A binder for this site on the DNA starvation/stationary phase protection protein of Gracilibacteria bacterium faces a mixed surface, where acidic and other polar side chains lie among nonpolar ones. Covering such a surface means displacing water while giving its polar groups suitable partners. All structures and binding outcomes here are computational predictions, and none comes from an assay.

The target sequence is: MMNEETKNLSTSALNHLLAAFTVTAQNARFCHWNVVGPVFEDNHEMFEDLYTFLAESIDEIAERVRALQEFPMSKLADYLTETSLQEYSLPMTAPQMQGAVLKDLEHISDEMHTFIKNTEDDHVTQDLIIGLKKEIEKKAWMFRAMLGK

The starting design, a 71-residue minibinder, is: MFYAAMLELIMAARAGDEEGAEKAVKAALKALEEMIERKHYYSAENAKQFLRRVLRRYPKYPFLRRVLKEL

This is the structural model for those sequences.
Amino acid sequence: MMNEETKNLSTSALNHLLAAFTVTAQNARFCHWNVVGPVFEDNHEMFEDLYTFLAESIDEIAERVRALQEFPMSKLADYLTETSLQEYSLPMTAPQMQGAVLKDLEHISDEMHTFIKNTEDDHVTQDLIIGLKKEIEKKAWMFRAMLGK
Amino acid sequence: MFYAAMLELIMAARAGDEEGAEKAVKAALKALEEMIERKHYYSAENAKQFLRRVLRRYPKYPFLRRVLKEL
Repeated sequence: MMNEETKNLSTSALNHLLAAFTVTAQNARFCHWNVVGPVFEDNHEMFEDLYTFLAESIDEIAERVRALQEFPMSKLADYLTETSLQEYSLPMTAPQMQGAVLKDLEHISDEMHTFIKNTEDDHVTQDLIIGLKKEIEKKAWMFRAMLGK
Repeated sequence: MFYAAMLELIMAARAGDEEGAEKAVKAALKALEEMIERKHYYSAENAKQFLRRVLRRYPKYPFLRRVLKEL
């Protein structure tokens, strides 16, 4: 049986991640809509792949919060206040978009590292975060490769 | 910032770090005030109730007890 402290840690980590993923998904949509230049097709698809993954992940995170009998953060304005991630604005070149997304994915991955430790007593939540971190790092590698890094 | 602050609060209180817990609860309260200022009353009430539940678990910290009474 999960004690309340463990549940409160999981709820807090998941709600923070929900905010970060939501803002990142919209930034990926922003990039998908606005990217131009010689590698347009690859960038267009990579940004779409990212926000599609994040949309599915957002649902999984929110449903885990509900399974813990807590309420997921559900307001767009609250997401923007919760996360330190910033919305993008034009002008941005394709490399600037790739770099901004990469930086944000690396930031999220670092937060997830901490959350994996914080949720060590809730194995189900920890497993979910581990699986999502694996995919976040895979996406980060793809953007890093696009930048020649 | 509310949930990031709540994580810090719980971890600090769990570790016996009273100064860290005080800093974290102040950050959580500031985030709650911002929800109220933006008229996000449903969100603010949910956050306030969560904060109350967390604070009840750490009665040995005088500052946290004071915050709980004033909520």

Edits always refer to the binder. Each variant is built on and compared with the current lead, which at first is the starting design.

## Variant 1: A4E

Binder A4, in helix 1, hydrogen-bonds through its backbone to target E82. Variant A4E is predicted to behave as a severely compromised binder. The glutamate keeps that bond and lies against target H16, but it also comes close to target E111, so repulsion between like charges is the likely cost.

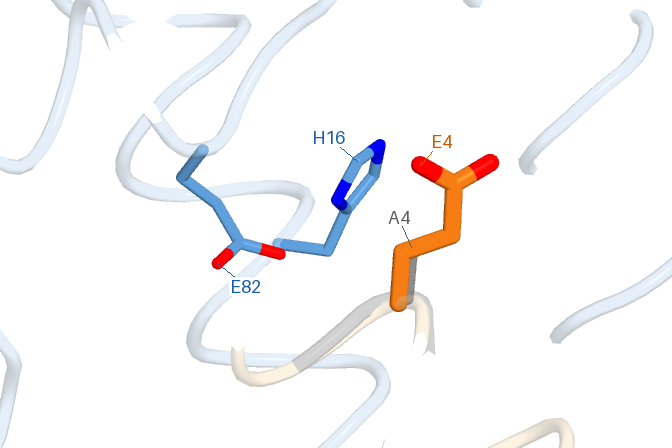
A4E near target H16 and E82, with the old side chain gray, the new one orange and target residues blue. The close-ups each come from a single predicted structure, whose polar contacts are dashed; the text goes by what most predictions agree on, which may be fewer bonds.

## Variant 2: M1N+A4H+H40I

Binder M1 makes backbone hydrogen bonds with target T81 and E82, A4 bonds to target E82, and the loop residue H40 bonds to target D78. Together, the edits are predicted to weaken binding greatly. The backbone bonds survive and the new histidine reaches target H16, while the isoleucine rests on target K75. Losing the bond to D78 may contribute, but no edit is isolated.

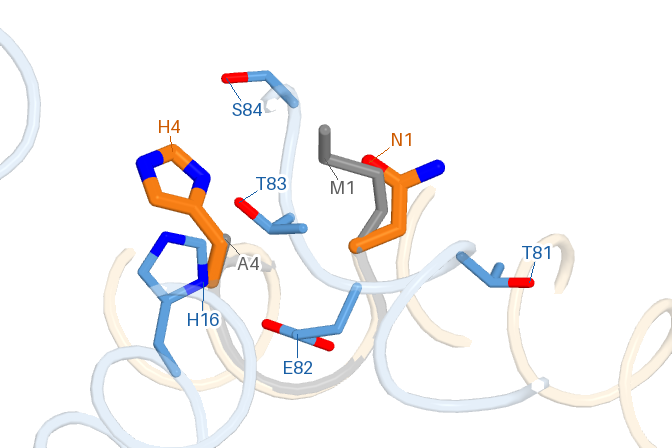
M1N and A4H with target H16, T81 and E82.

## Variant 3: R14Y

Binder R14, in helix 1, lies against target E5 and forms salt bridges with target E5 and D121. Predicted affinity for R14Y is compromised. Tyrosine still touches E5, but the salt bridges go, and binder M11 loses contact with target N118. A rigid ring may fit here less easily than a flexible chain.

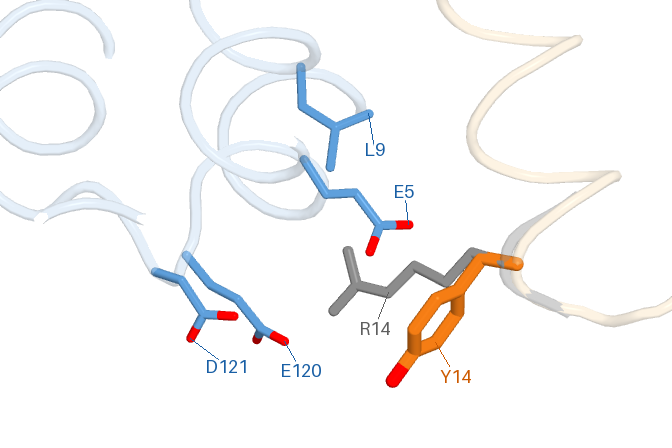
R14Y with target E5, L9 and D121.

## Variant 4: Y3L+L7I+Y58W

Binder Y3 covers target S12, N15, M73 and E82, while L7 sits among target L9, S12, A13, F115 and N118. Binder Y58, in a loop, hydrogen-bonds to target E5. The combined change sharply decreases computed affinity. No reliable bound arrangement emerges, so contacts cannot show which edit is responsible.

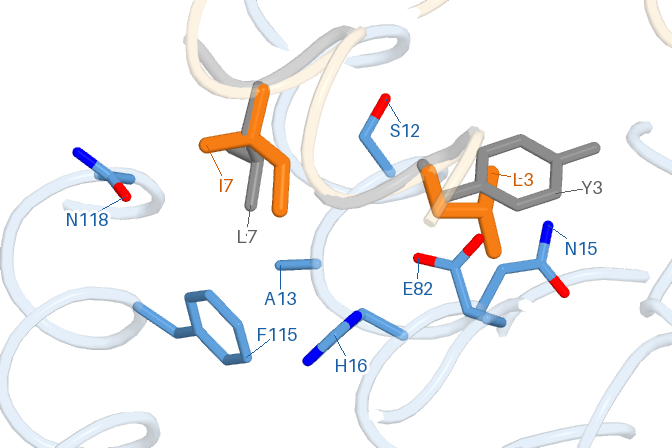
Y3L and L7I, overlaid on the earlier design's pose, near target S12, N15 and F115.

## Variant 5: R14M

This edit again removes the binder arginine that pairs with target E5 and D121. Variant R14M behaves in the prediction as roughly equivalent to the current lead, and is not retained. Methionine keeps the packing on E5, which binder Y58 now shares. The salt bridges thus appear dispensable, suggesting that tyrosine's difficulty is one of shape.

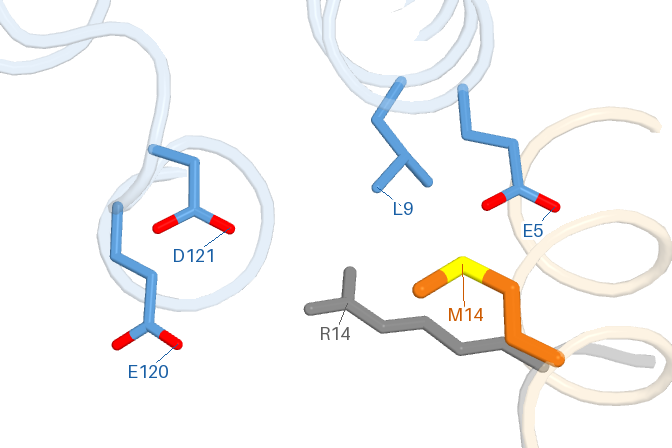
R14M with target E5, L9 and D121.

## Variant 6: L7E

Binder L7, in helix 1, occupies the patch around target L9, A13 and F115. L7E is predicted to weaken binding drastically. The complex has no dependable pose, plausibly because a carboxylate gives up its water at high cost against largely nonpolar neighbors.

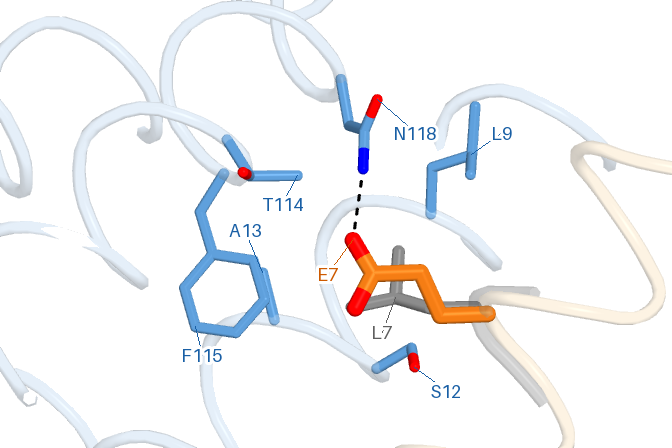
L7E with target L9, A13, F115 and N118.

## Variant 7: A4L

Binder A4 offers only its backbone bond to target E82. Predicted affinity for A4L is improved, and this variant becomes the current lead. Leucine preserves the bond and packs against target H16 and F115, although binder R38 loses a hydrogen bond to target T81. The larger side chain probably fills space that alanine leaves empty, without bringing a charge near target E111.

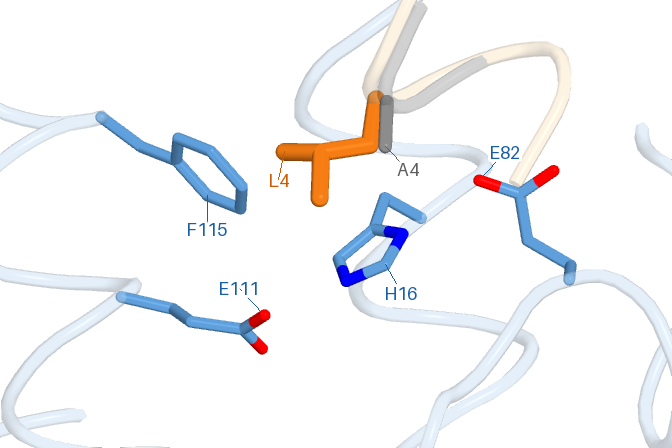
A4L with target H16, E82, E111 and F115.

## Variant 8: M11V

Binder M11, in helix 1, rests on target L9 and N118. The M11V change does not appreciably alter computed affinity, and the lead stands. Valine only grazes those residues, while binder L7 loses target N118 and binder R14 loses its salt bridge to target E5. These contacts seem to contribute little overall.

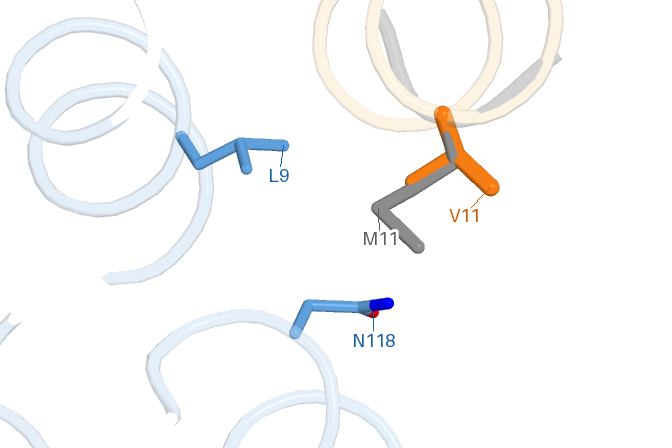
M11V with target L9 and N118.

## Variant 9: L7F+K23R+N46Q

Binder L7 contacts target L9, S12, A13, F115 and N118, whereas K23 in helix 2 and N46 in helix 3 have no persistent target partners. The variant is predicted to be an improved binder, and all three edits are carried forward.

Phenylalanine meets the same target residues, and the other two new side chains make no lasting contact. Binder R14 trades its salt bridge with target E5 for a bond to the backbone of target N118, and binder Y58 packs on E5. A ring filling the patch more fully is a plausible explanation, though L7F is not tested alone.

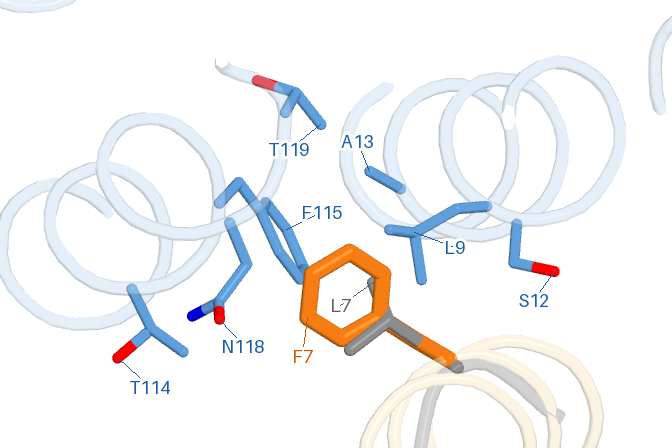
L7F with target L9, A13, F115 and N118.

## Variant 10: M11V+R57Q

In the current lead, binder M11 touches target N118, and R57 in helix 3 lies along target E4 and E5. The pair is predicted to strengthen binding and enters the lead. Valine keeps N118, glutamine keeps E4, and binder F7 exchanges target S12 for T114. The earlier neutrality of M11V points toward R57Q, but the background has changed, and the contacts offer no clear explanation.

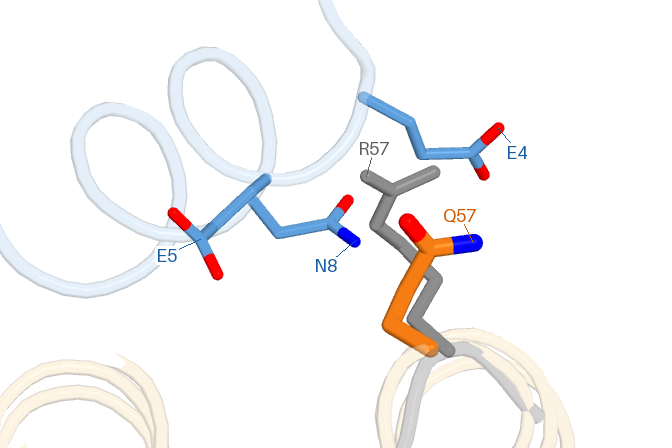
R57Q with target E4, E5 and N8.

## Variant 11: F7E+Q57L

Binder F7 packs against target L9, A13, T114, F115 and N118, and Q57 against target E4. Predicted affinity for the pair is compromised. The glutamate hydrogen-bonds to target N118 and the backbone of target A13, and the leucine touches target E4 and E5, but binder R14 loses its bonds to N118. As with L7E, burying a charge is probably costly, even with new hydrogen bonds, although Q57L may also contribute.

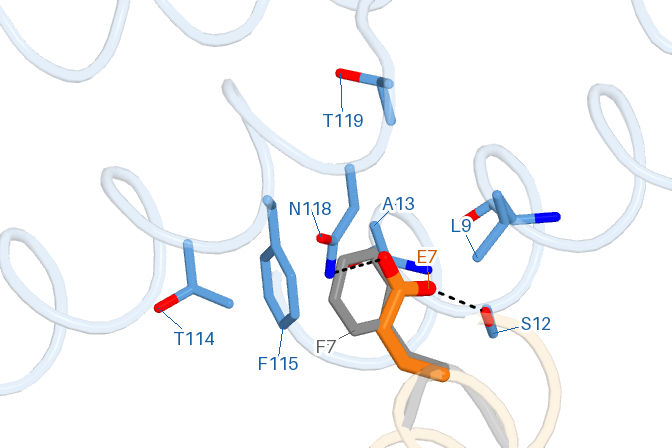
F7E with target L9, A13, F115 and N118.

## Variant 12: F7I+V11S+R14Y

Binder F7 fills the patch beside target F115, V11 touches target N118, and R14 hydrogen-bonds to N118 while lying on target E5. These edits markedly decrease computed affinity. Isoleucine gains target S12 but loses L9 and T114, serine makes only glancing contact, and tyrosine lacks the bonds to N118. Thinner packing along helix 1 may add to the penalty already seen for R14Y alone.

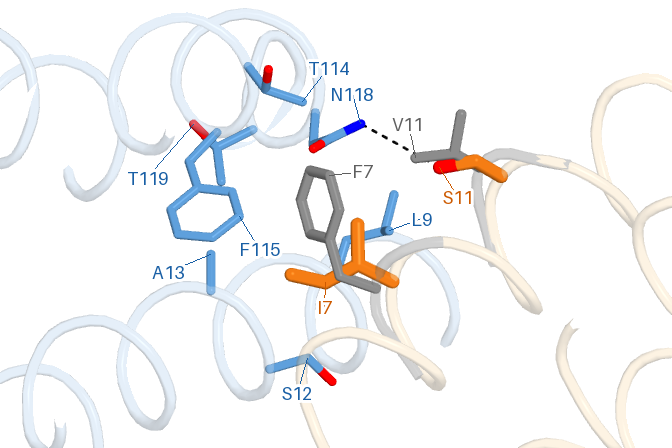
F7I and V11S with target L9, T114, F115 and N118.

## Variant 13: M1E+I10D+R14K

Binder M1 bonds to target T81 and E82 and touches target S84. Binder I10 covers target N8 and L9, and R14 engages target E5 and N118. The variant is predicted to be a much poorer binder. Its placement on the target is uncertain, so contacts give no explanation, but adding two carboxylates against an acidic surface is a reasonable suspect.

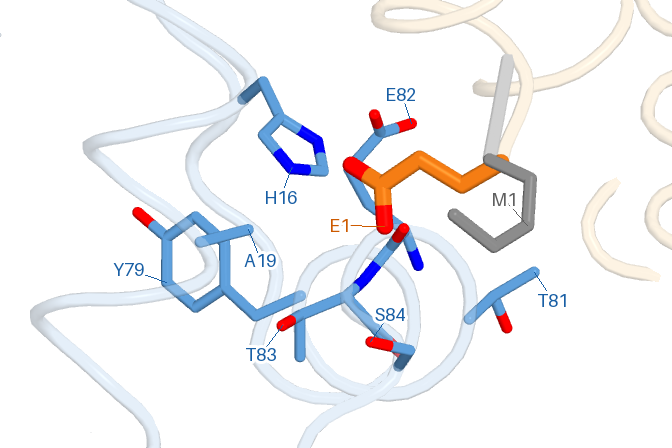
M1E, overlaid on the earlier design's pose, near target T81, E82 and S84.

## Variant 14: F7W+I10F+R38L

Binder F7 and I10 flank target L9, while R38 in helix 2 only brushes target T81. The edits are predicted to weaken binding substantially. Tryptophan keeps the partners of F7, the new phenylalanine adds target E5, and leucine remains marginal. Binder R14 and Y58 both stop packing on E5. Two larger side chains may crowd the interface, though the effects cannot be separated.

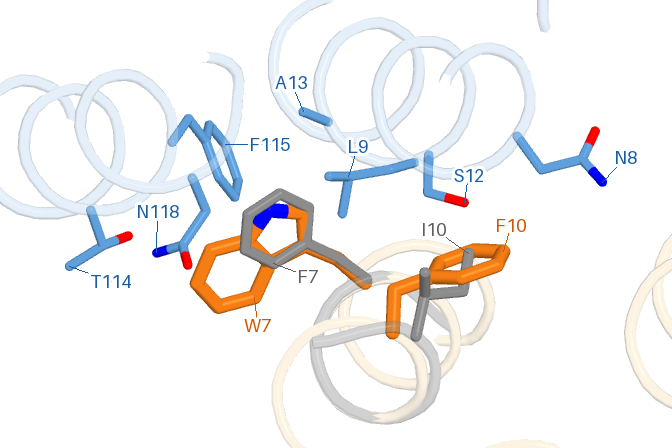
F7W and I10F with target N8, L9 and F115.

## Variant 15: H40Q+S43G+F50H

Binder H40 now rests on target A77. In helix 3, S43 hydrogen-bonds to target D78, and F50 covers target N8 and T11. Predicted affinity is improved, and all three edits join the lead.

Glutamine bonds to target D78, T81 and the backbone of A77, while glycine bonds to D78 through its own backbone. Histidine keeps the packing of F50 and adds a bond to target S12. Binder Q46 also now bonds to the backbones of target F71 and P72. This richer network probably suits the polar surface, but the credit belongs to the set.

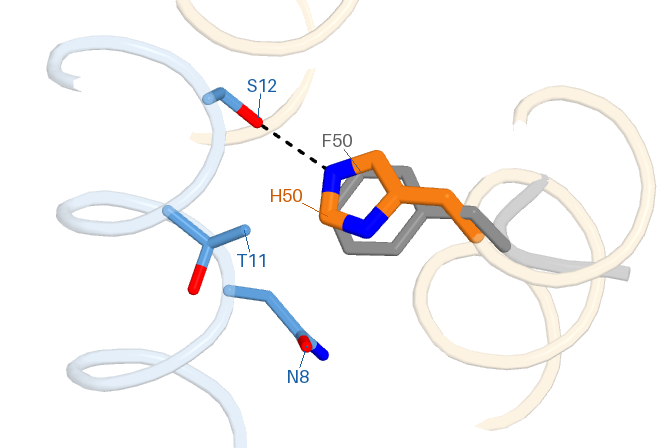
F50H with target N8, T11 and S12.

## Variant 16: L4V+R14L+Q40Y

Binder L4 packs on target H16 and F115, R14 bonds to target N118, and Q40 bonds to target A77, D78 and T81. The combined change greatly decreases computed affinity. Valine no longer reaches F115, leucine retains only target E5, and tyrosine lies on A77 without hydrogen bonds. Any of these losses could contribute.

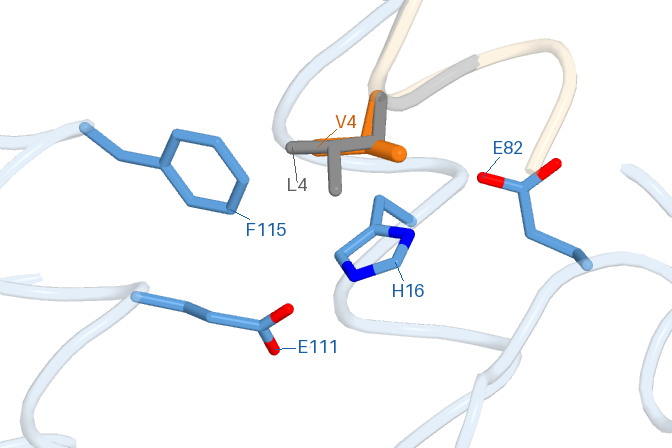
L4V with target H16, E82 and F115.

## The design and its site

Variant 15 is the best design overall, with a confidently modelled interface and far stronger predicted binding than the start. It carries A4L+L7F+M11V+K23R+H40Q+S43G+N46Q+F50H+R57Q.

Its sequence is: MFYLAMFELIVAARAGDEEGAERAVKAALKALEEMIERKQYYGAEQAKQHLRRVLRQYPKYPFLRRVLKEL

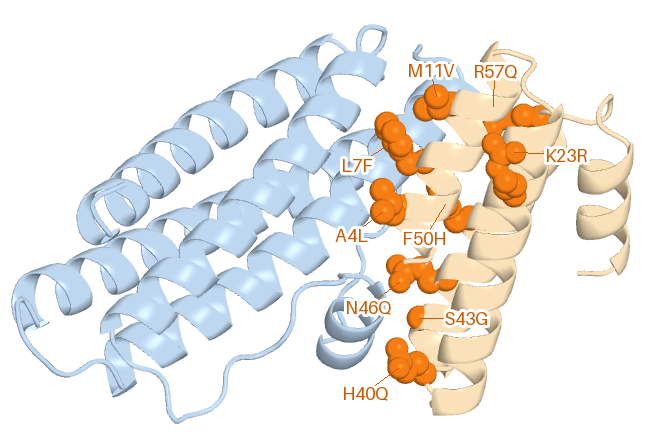
The final complex, with the target pale blue, the binder pale orange and side chains that differ from the start as orange spheres.

The predictions favor a binder whose first four residues present their backbone to target E82, with nonpolar packing close by. Leucine at binder position 4, reaching target H16 and F115, is the clearest single gain. The best design places phenylalanine at 7 against target L9, A13 and F115, and keeps Y3 and I10 alongside. Position 11 accepts valine, while 14 appears to suit a flexible chain, either arginine or methionine.

Around this core, the predictions favor uncharged hydrogen-bonding groups, on evidence from combined edits. These are glutamine at binder 40 and the glycine backbone at 43 for target D78, glutamine at 46 for the target backbone at F71 and P72, histidine at 50 for target S12, and glutamine at 57 near target E4 and N8. They disfavor glutamate at binder 4 or 7 and tyrosine at 14. Less certainly, they also disfavor isoleucine at 7, larger rings at 7 and 10 together, and side chains at 40 that leave target D78 without that partner.